Researcher: This site on a PPC domain-containing protein from Bdelloidea sets an acidic helix beside a strand bearing greasy side chains and an arginine. How does a nanobody satisfy both?

Target: MPLVMNTVSNMFSRKNKTKTSKRAPRQAPASTSLRCYPLRLGPGVELISTIHELMEDIGVQSLFILSCIGTLSQCTLNSRQLNKKEYDIISLSGTFDSESHNLMGSFADPQTGALIGGRVHSLTIHSTCELMLAEPLDCIFSRAFDARTGENELVVRRKLLTDP

Starting nanobody: QVQLQESGGGLVQAGGSLRLSCAASGNFSIILYMGWYRQAPGKERELVAGIRYSGKTKYADSVKGRFTISRDNAKNTVYLQMNSLKPEDTAVYYCAVKTLDFISGDIDYLYWGQGTQVTVSS

Modeller: Every structure and outcome here is computed, not measured. Numbering runs sequentially along each chain, without an antibody scheme. Initially, CDR2 faces the target's helical E53, E56 and D57, while CDR3 reaches its strand at R40 and L41.

Researcher: The first round tries L32Q in CDR1, with G105M and I107R in CDR3. L32 rests against target L54, I107 against target L41, and G105 forms a backbone hydrogen bond with target R40. Favourable or unfavourable?

Modeller: Strongly unfavourable, as predicted, with no reliable pose. Polar replacements may suit those target leucines poorly.

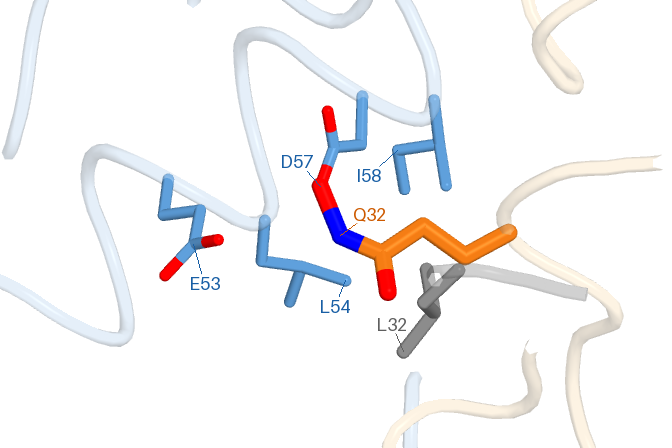
L32Q near target E53, L54, D57 and I58, with the old side chain gray, the new orange and target residues blue. Only one of the repeated predictions is pictured each time, with dashes for its possible hydrogen bonds; the description keeps to bonds found in a majority of the models.

Researcher: Next come R52K in CDR2 and D106W in CDR3. R52 forms salt bridges with target E53 and D57, and D106 with target R40. How does predicted affinity change?

Modeller: It falls steeply, and no placement is convincing. Lysine lacks arginine's broad hydrogen-bonding head, and tryptophan cannot form a salt bridge; either could matter.

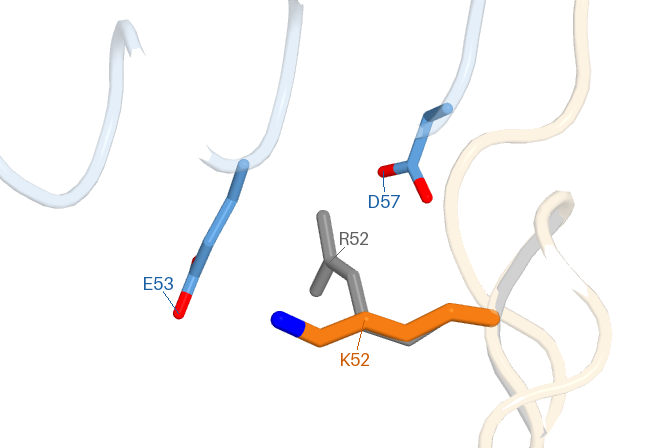
R52K overlaid on the earlier pose, with target E53 and D57.

Researcher: How does Y53R with L100F fare? Y53 lies against target D57, while L100 only grazes target L39.

Modeller: It is predicted to fare better, becoming the best design so far. R53 stays against target D57, and F100 contacts target Y37, L39, L54 and I58. The ring probably fills hydrophobic space between strand and helix, though arginine's charge may also help.

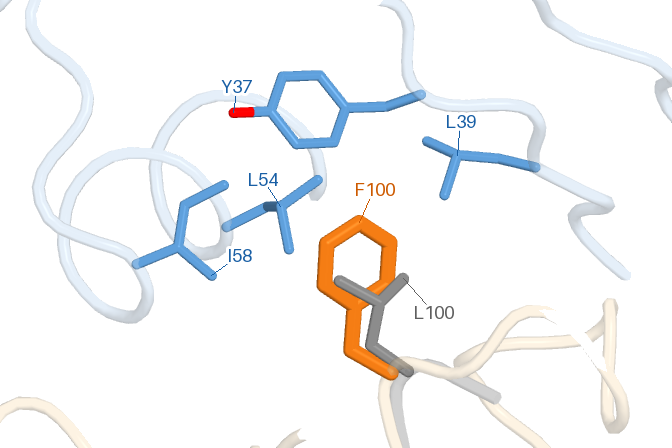
L100F with target Y37, L39, L54 and I58.

Researcher: Are L32T and S54D favourable? L32 touches target L54; S54 touches target E56 and hydrogen-bonds to D57.

Modeller: They look highly unfavourable, leaving no dependable pose. Aspartate is probably repelled by the acidic helix, and threonine offers less hydrophobic surface.

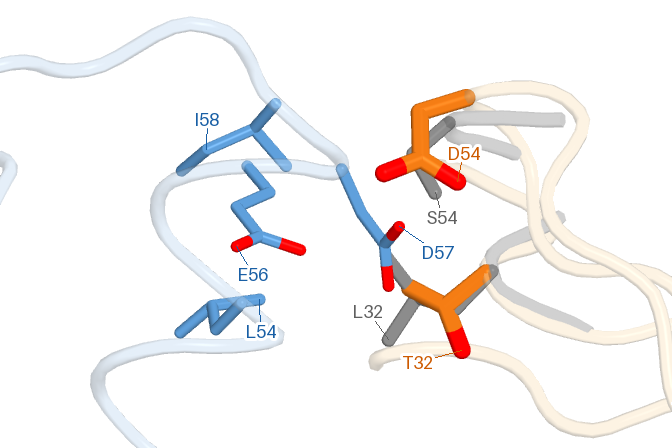
S54D and L32T overlaid on the earlier pose, with target L54, E56, D57 and I58.

Researcher: What do S54A and G105A do to predicted affinity? S54 hydrogen-bonds to target D57 through side chain and backbone, and G105 to the backbone of target R40.

Modeller: It holds about steady, and neither is kept. Both backbone bonds survive, and A105 takes up contact with target L39 as I107 loses it. The serine hydroxyl seems dispensable here.

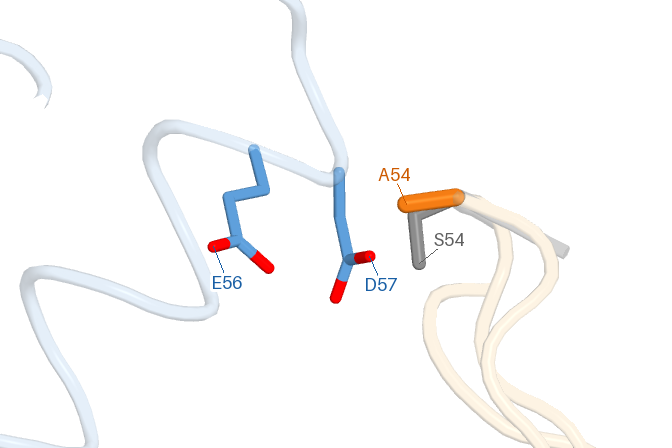
S54A with target E56 and D57.

Researcher: How do F100L, S104T and L110G fare in CDR3? Only F100 has steady contacts, with target Y37, L39, L54 and I58.

Modeller: Far worse in the prediction, without a credible pose. Leucine offers less packing surface, but glycine could also loosen the loop, so the cause is unresolved.

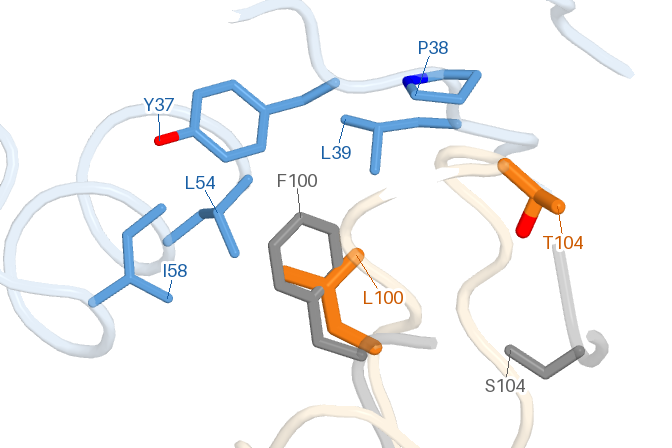
F100L and S104T overlaid on the earlier pose, with target Y37, P38, L39, L54 and I58.

Researcher: Are F100Y, D106N and D108E favourable? F100 occupies that hydrophobic patch, D106 pairs with target R40, and D108 touches target V45.

Modeller: They are predicted to be very unfavourable. Y100 hydrogen-bonds to the backbone of target P38 and retains only L39 from the patch. N106 merely brushes target R40, and E108 loses contact. The new bond apparently cannot repay the lost packing and charge pairing.

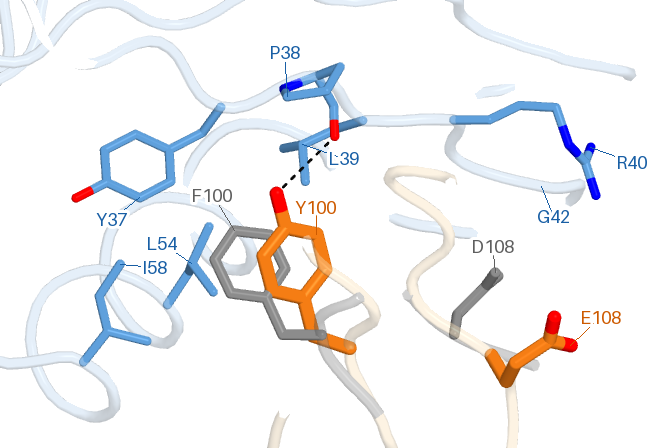
F100Y and D108E with target residues including Y37, P38, L39 and R40.

Researcher: This round combines F28I in CDR1 with F100L and Y109F in CDR3. F100 sits on the same patch; the others have no steady contact. And predicted affinity?

Modeller: It rises, making this the best design so far. The pose shifts, with L100 against target Y37 and L54, and I28 and F109 still uninvolved. D101 gains a backbone bond with target R40, and F102 meets target R40 and G42, while I107 and D108 let go. This new arrangement along the strand may explain the gain. Since F100L also appeared in a losing variant, context seems to matter.

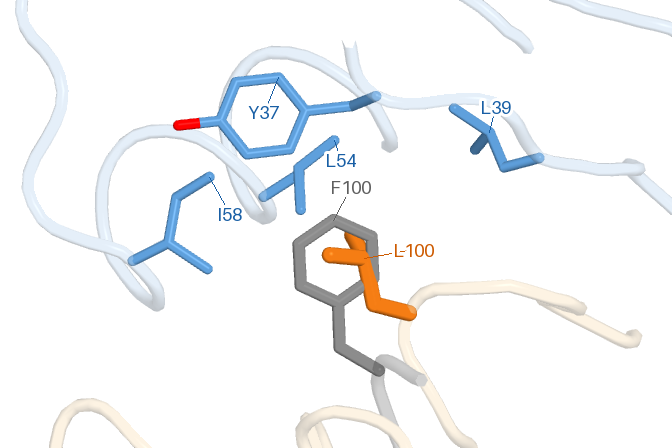
F100L with target Y37, L39, L54 and I58.

Researcher: How do L32I, R53N and I103G fare? L32 touches target L54, and R53 target D57. In CDR3, I103 lies against target L39, L41 and T50, with backbone bonds to R40 and G42.

Modeller: Much worse, by prediction. The pose moves and G103 disengages. I32 and N53 contact target D57, and D106 regains its salt bridge, but R52 and S54 lose some polar contacts. Losing isoleucine's combined packing and backbone pairing is a plausible cause.

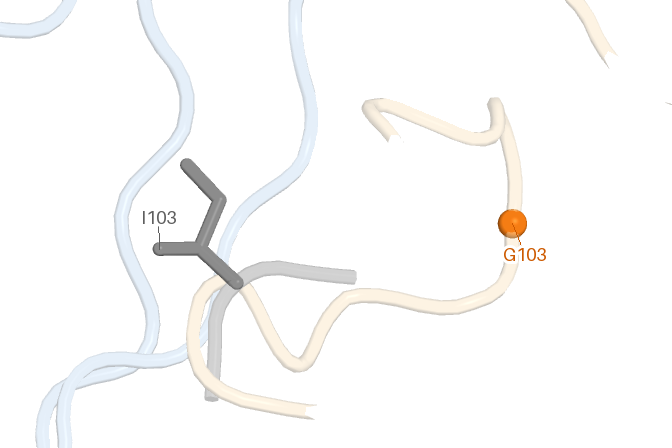
I103G, with the old binder overlaid on the new pose and no target residue close enough to draw.

Researcher: Are R52K, R53K and S54T favourable? All three positions touch target D57, and R52 forms salt bridges with it and E56.

Modeller: They are predicted to be sharply unfavourable, with no trustworthy pose. Charge is preserved, so arginine's shape or threonine's branching may be responsible.

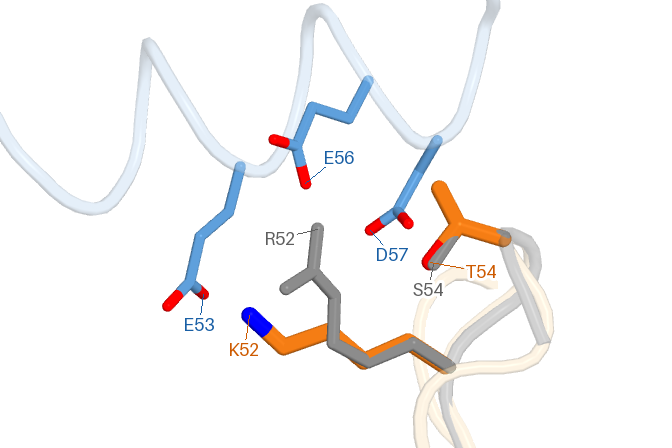
R52K and S54T overlaid on the earlier pose, with target E53, E56 and D57.

Researcher: What about predicted affinity with K98Q, S104T and I107L in CDR3? S104 skims target V45; the others make no lasting contact.

Modeller: It rises, and this becomes the best design so far. The mutated positions gain no contacts. L32 adds target D57, while R52 loses its bonds to target E56 and the E53 backbone, and S54 its side-chain bond to D57. The contacts don't explain the gain.

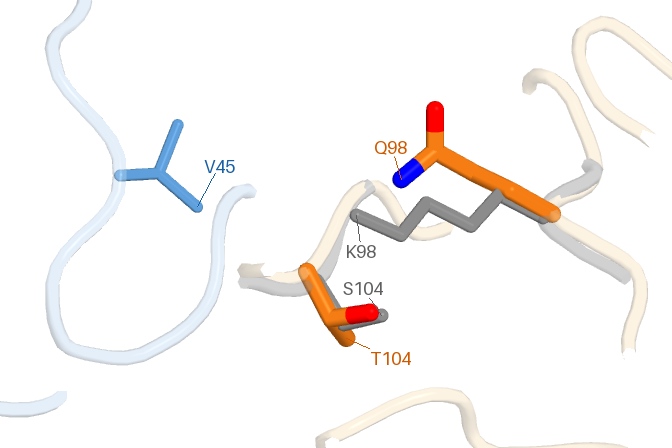
S104T and K98Q with target V45.

Researcher: How do L100F, T104P and D108S fare? L100 touches target Y37 and L54, T104 skims target V45, and D108 has no steady partner.

Modeller: Far worse, the prediction says, and the pose is uncertain. Phenylalanine may not suit the shifted arrangement, or proline may distort the backbone beside I103.

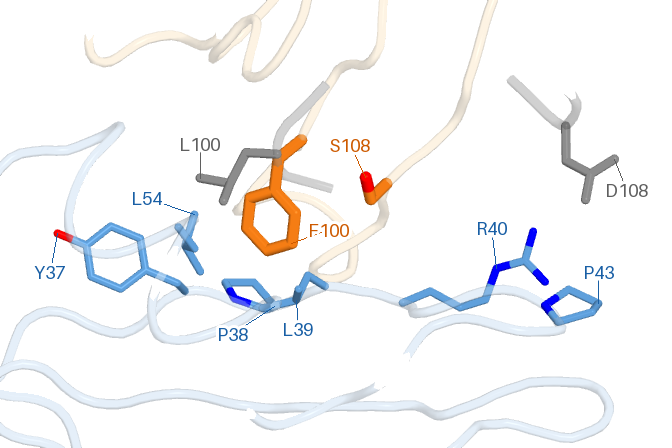
L100F and D108S overlaid on the earlier pose, with target residues including Y37, L39, R40 and L54.

Researcher: Are L32A and G105Y favourable? L32 contacts target L54 and D57, while G105 brushes the target's loop at P43 and V45.

Modeller: They look strongly unfavourable, yielding no reliable placement. Alanine probably cannot reach the helix as leucine does, and tyrosine may crowd the interface.

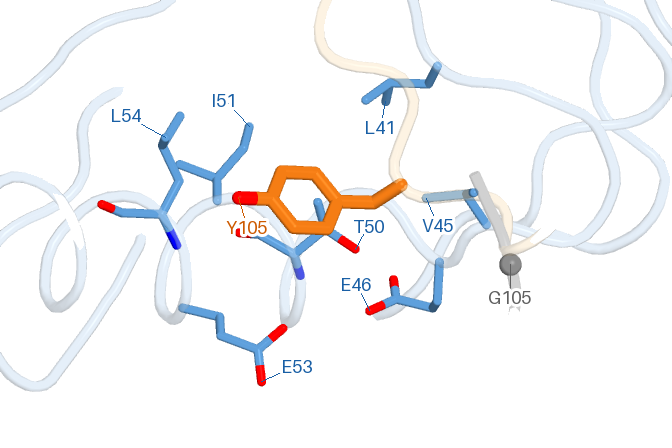
G105Y overlaid on the earlier pose, with target residues including L41, V45, T50 and L54.

Researcher: What happens to predicted affinity with R53I and S54H? R53 leans on target D57; S54 touches target E56 and bonds to D57 through its backbone.

Modeller: It drops heavily. Both replacements touch target D57, and H54 hydrogen-bonds to it, but the backbone bond disappears. So do L32's contact with target D57 and K56's salt bridge with target E56. Added bulk and lost positive charge could both contribute.

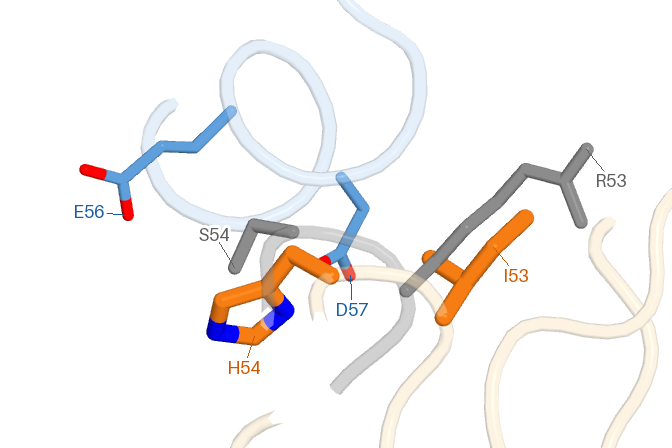
S54H and R53I with target E56 and D57.

Researcher: How do L32G and G105A fare? L32 rests on target L54 and D57, and G105 lightly touches target P43 and V45.

Modeller: Much worse in the model. G32 loses contact and L100 leaves target Y37, while A105 behaves like glycine. That points tentatively to L32, which may also support L100.

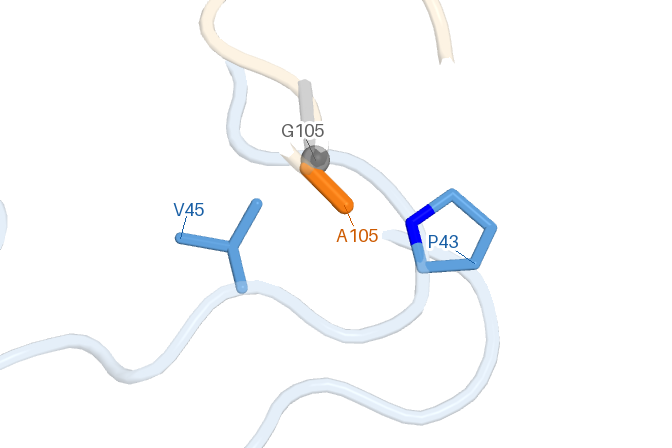
G105A with target P43 and V45.

Researcher: Are S54V, F102N and G105Y favourable? S54 touches target E56 and bonds to D57, F102 covers target R40 and G42, and G105 grazes target P43 and V45.

Modeller: They are predicted to be heavily unfavourable. The pose shifts, V54 scarcely reaches the helix, and N102 disengages. Y105 replaces D101 in pairing with target R40's backbone, and L100 leaves target L54. D106 regains its salt bridge and R52 swaps acidic partners, apparently without offsetting the lost packing.

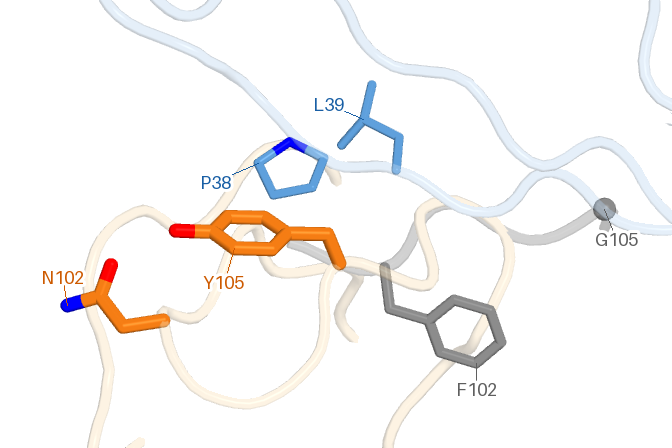
G105Y and F102N, with the old binder overlaid on the new pose, near target P38 and L39.

Researcher: Which design is best overall?

Modeller: The one carrying F28I, Y53R, K98Q, S104T, I107L and Y109F, with position 100 back at leucine. It is predicted to bind far better than the start, with a confidently modelled interface.

Final nanobody: QVQLQESGGGLVQAGGSLRLSCAASGNISIILYMGWYRQAPGKERELVAGIRRSGKTKYADSVKGRFTISRDNAKNTVYLQMNSLKPEDTAVYYCAVQTLDFITGDLDFLYWGQGTQVTVSS

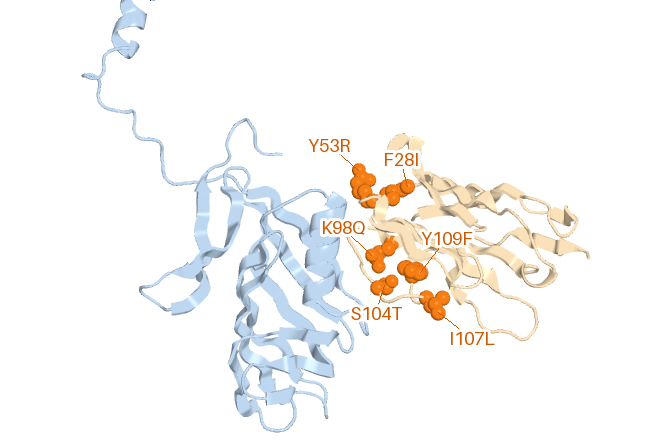
The final complex, target pale blue and binder pale orange, with side chains differing from the start as orange spheres.

Researcher: What does this target want from a binder?

Modeller: The predictions favour positive charge against its acidic helix: binder R52 pairing with target E53 and D57, K56 with target E56, and R53 alongside. Binder position 54 appears best kept small, preserving its backbone bond to target D57.

They also favour hydrophobic side chains: binder L32 against target L54, L100 against target Y37 and L54, F102 over target R40 and G42, and I103 against target L39, L41 and T50. The backbones of binder D101 and I103 pair with the target's strand edge.

They argue against replacing L32 or R52, putting acid or bulk at binder position 54, or making those hydrophobic positions polar or tiny. Every round combined mutations, so these individual preferences remain inferences.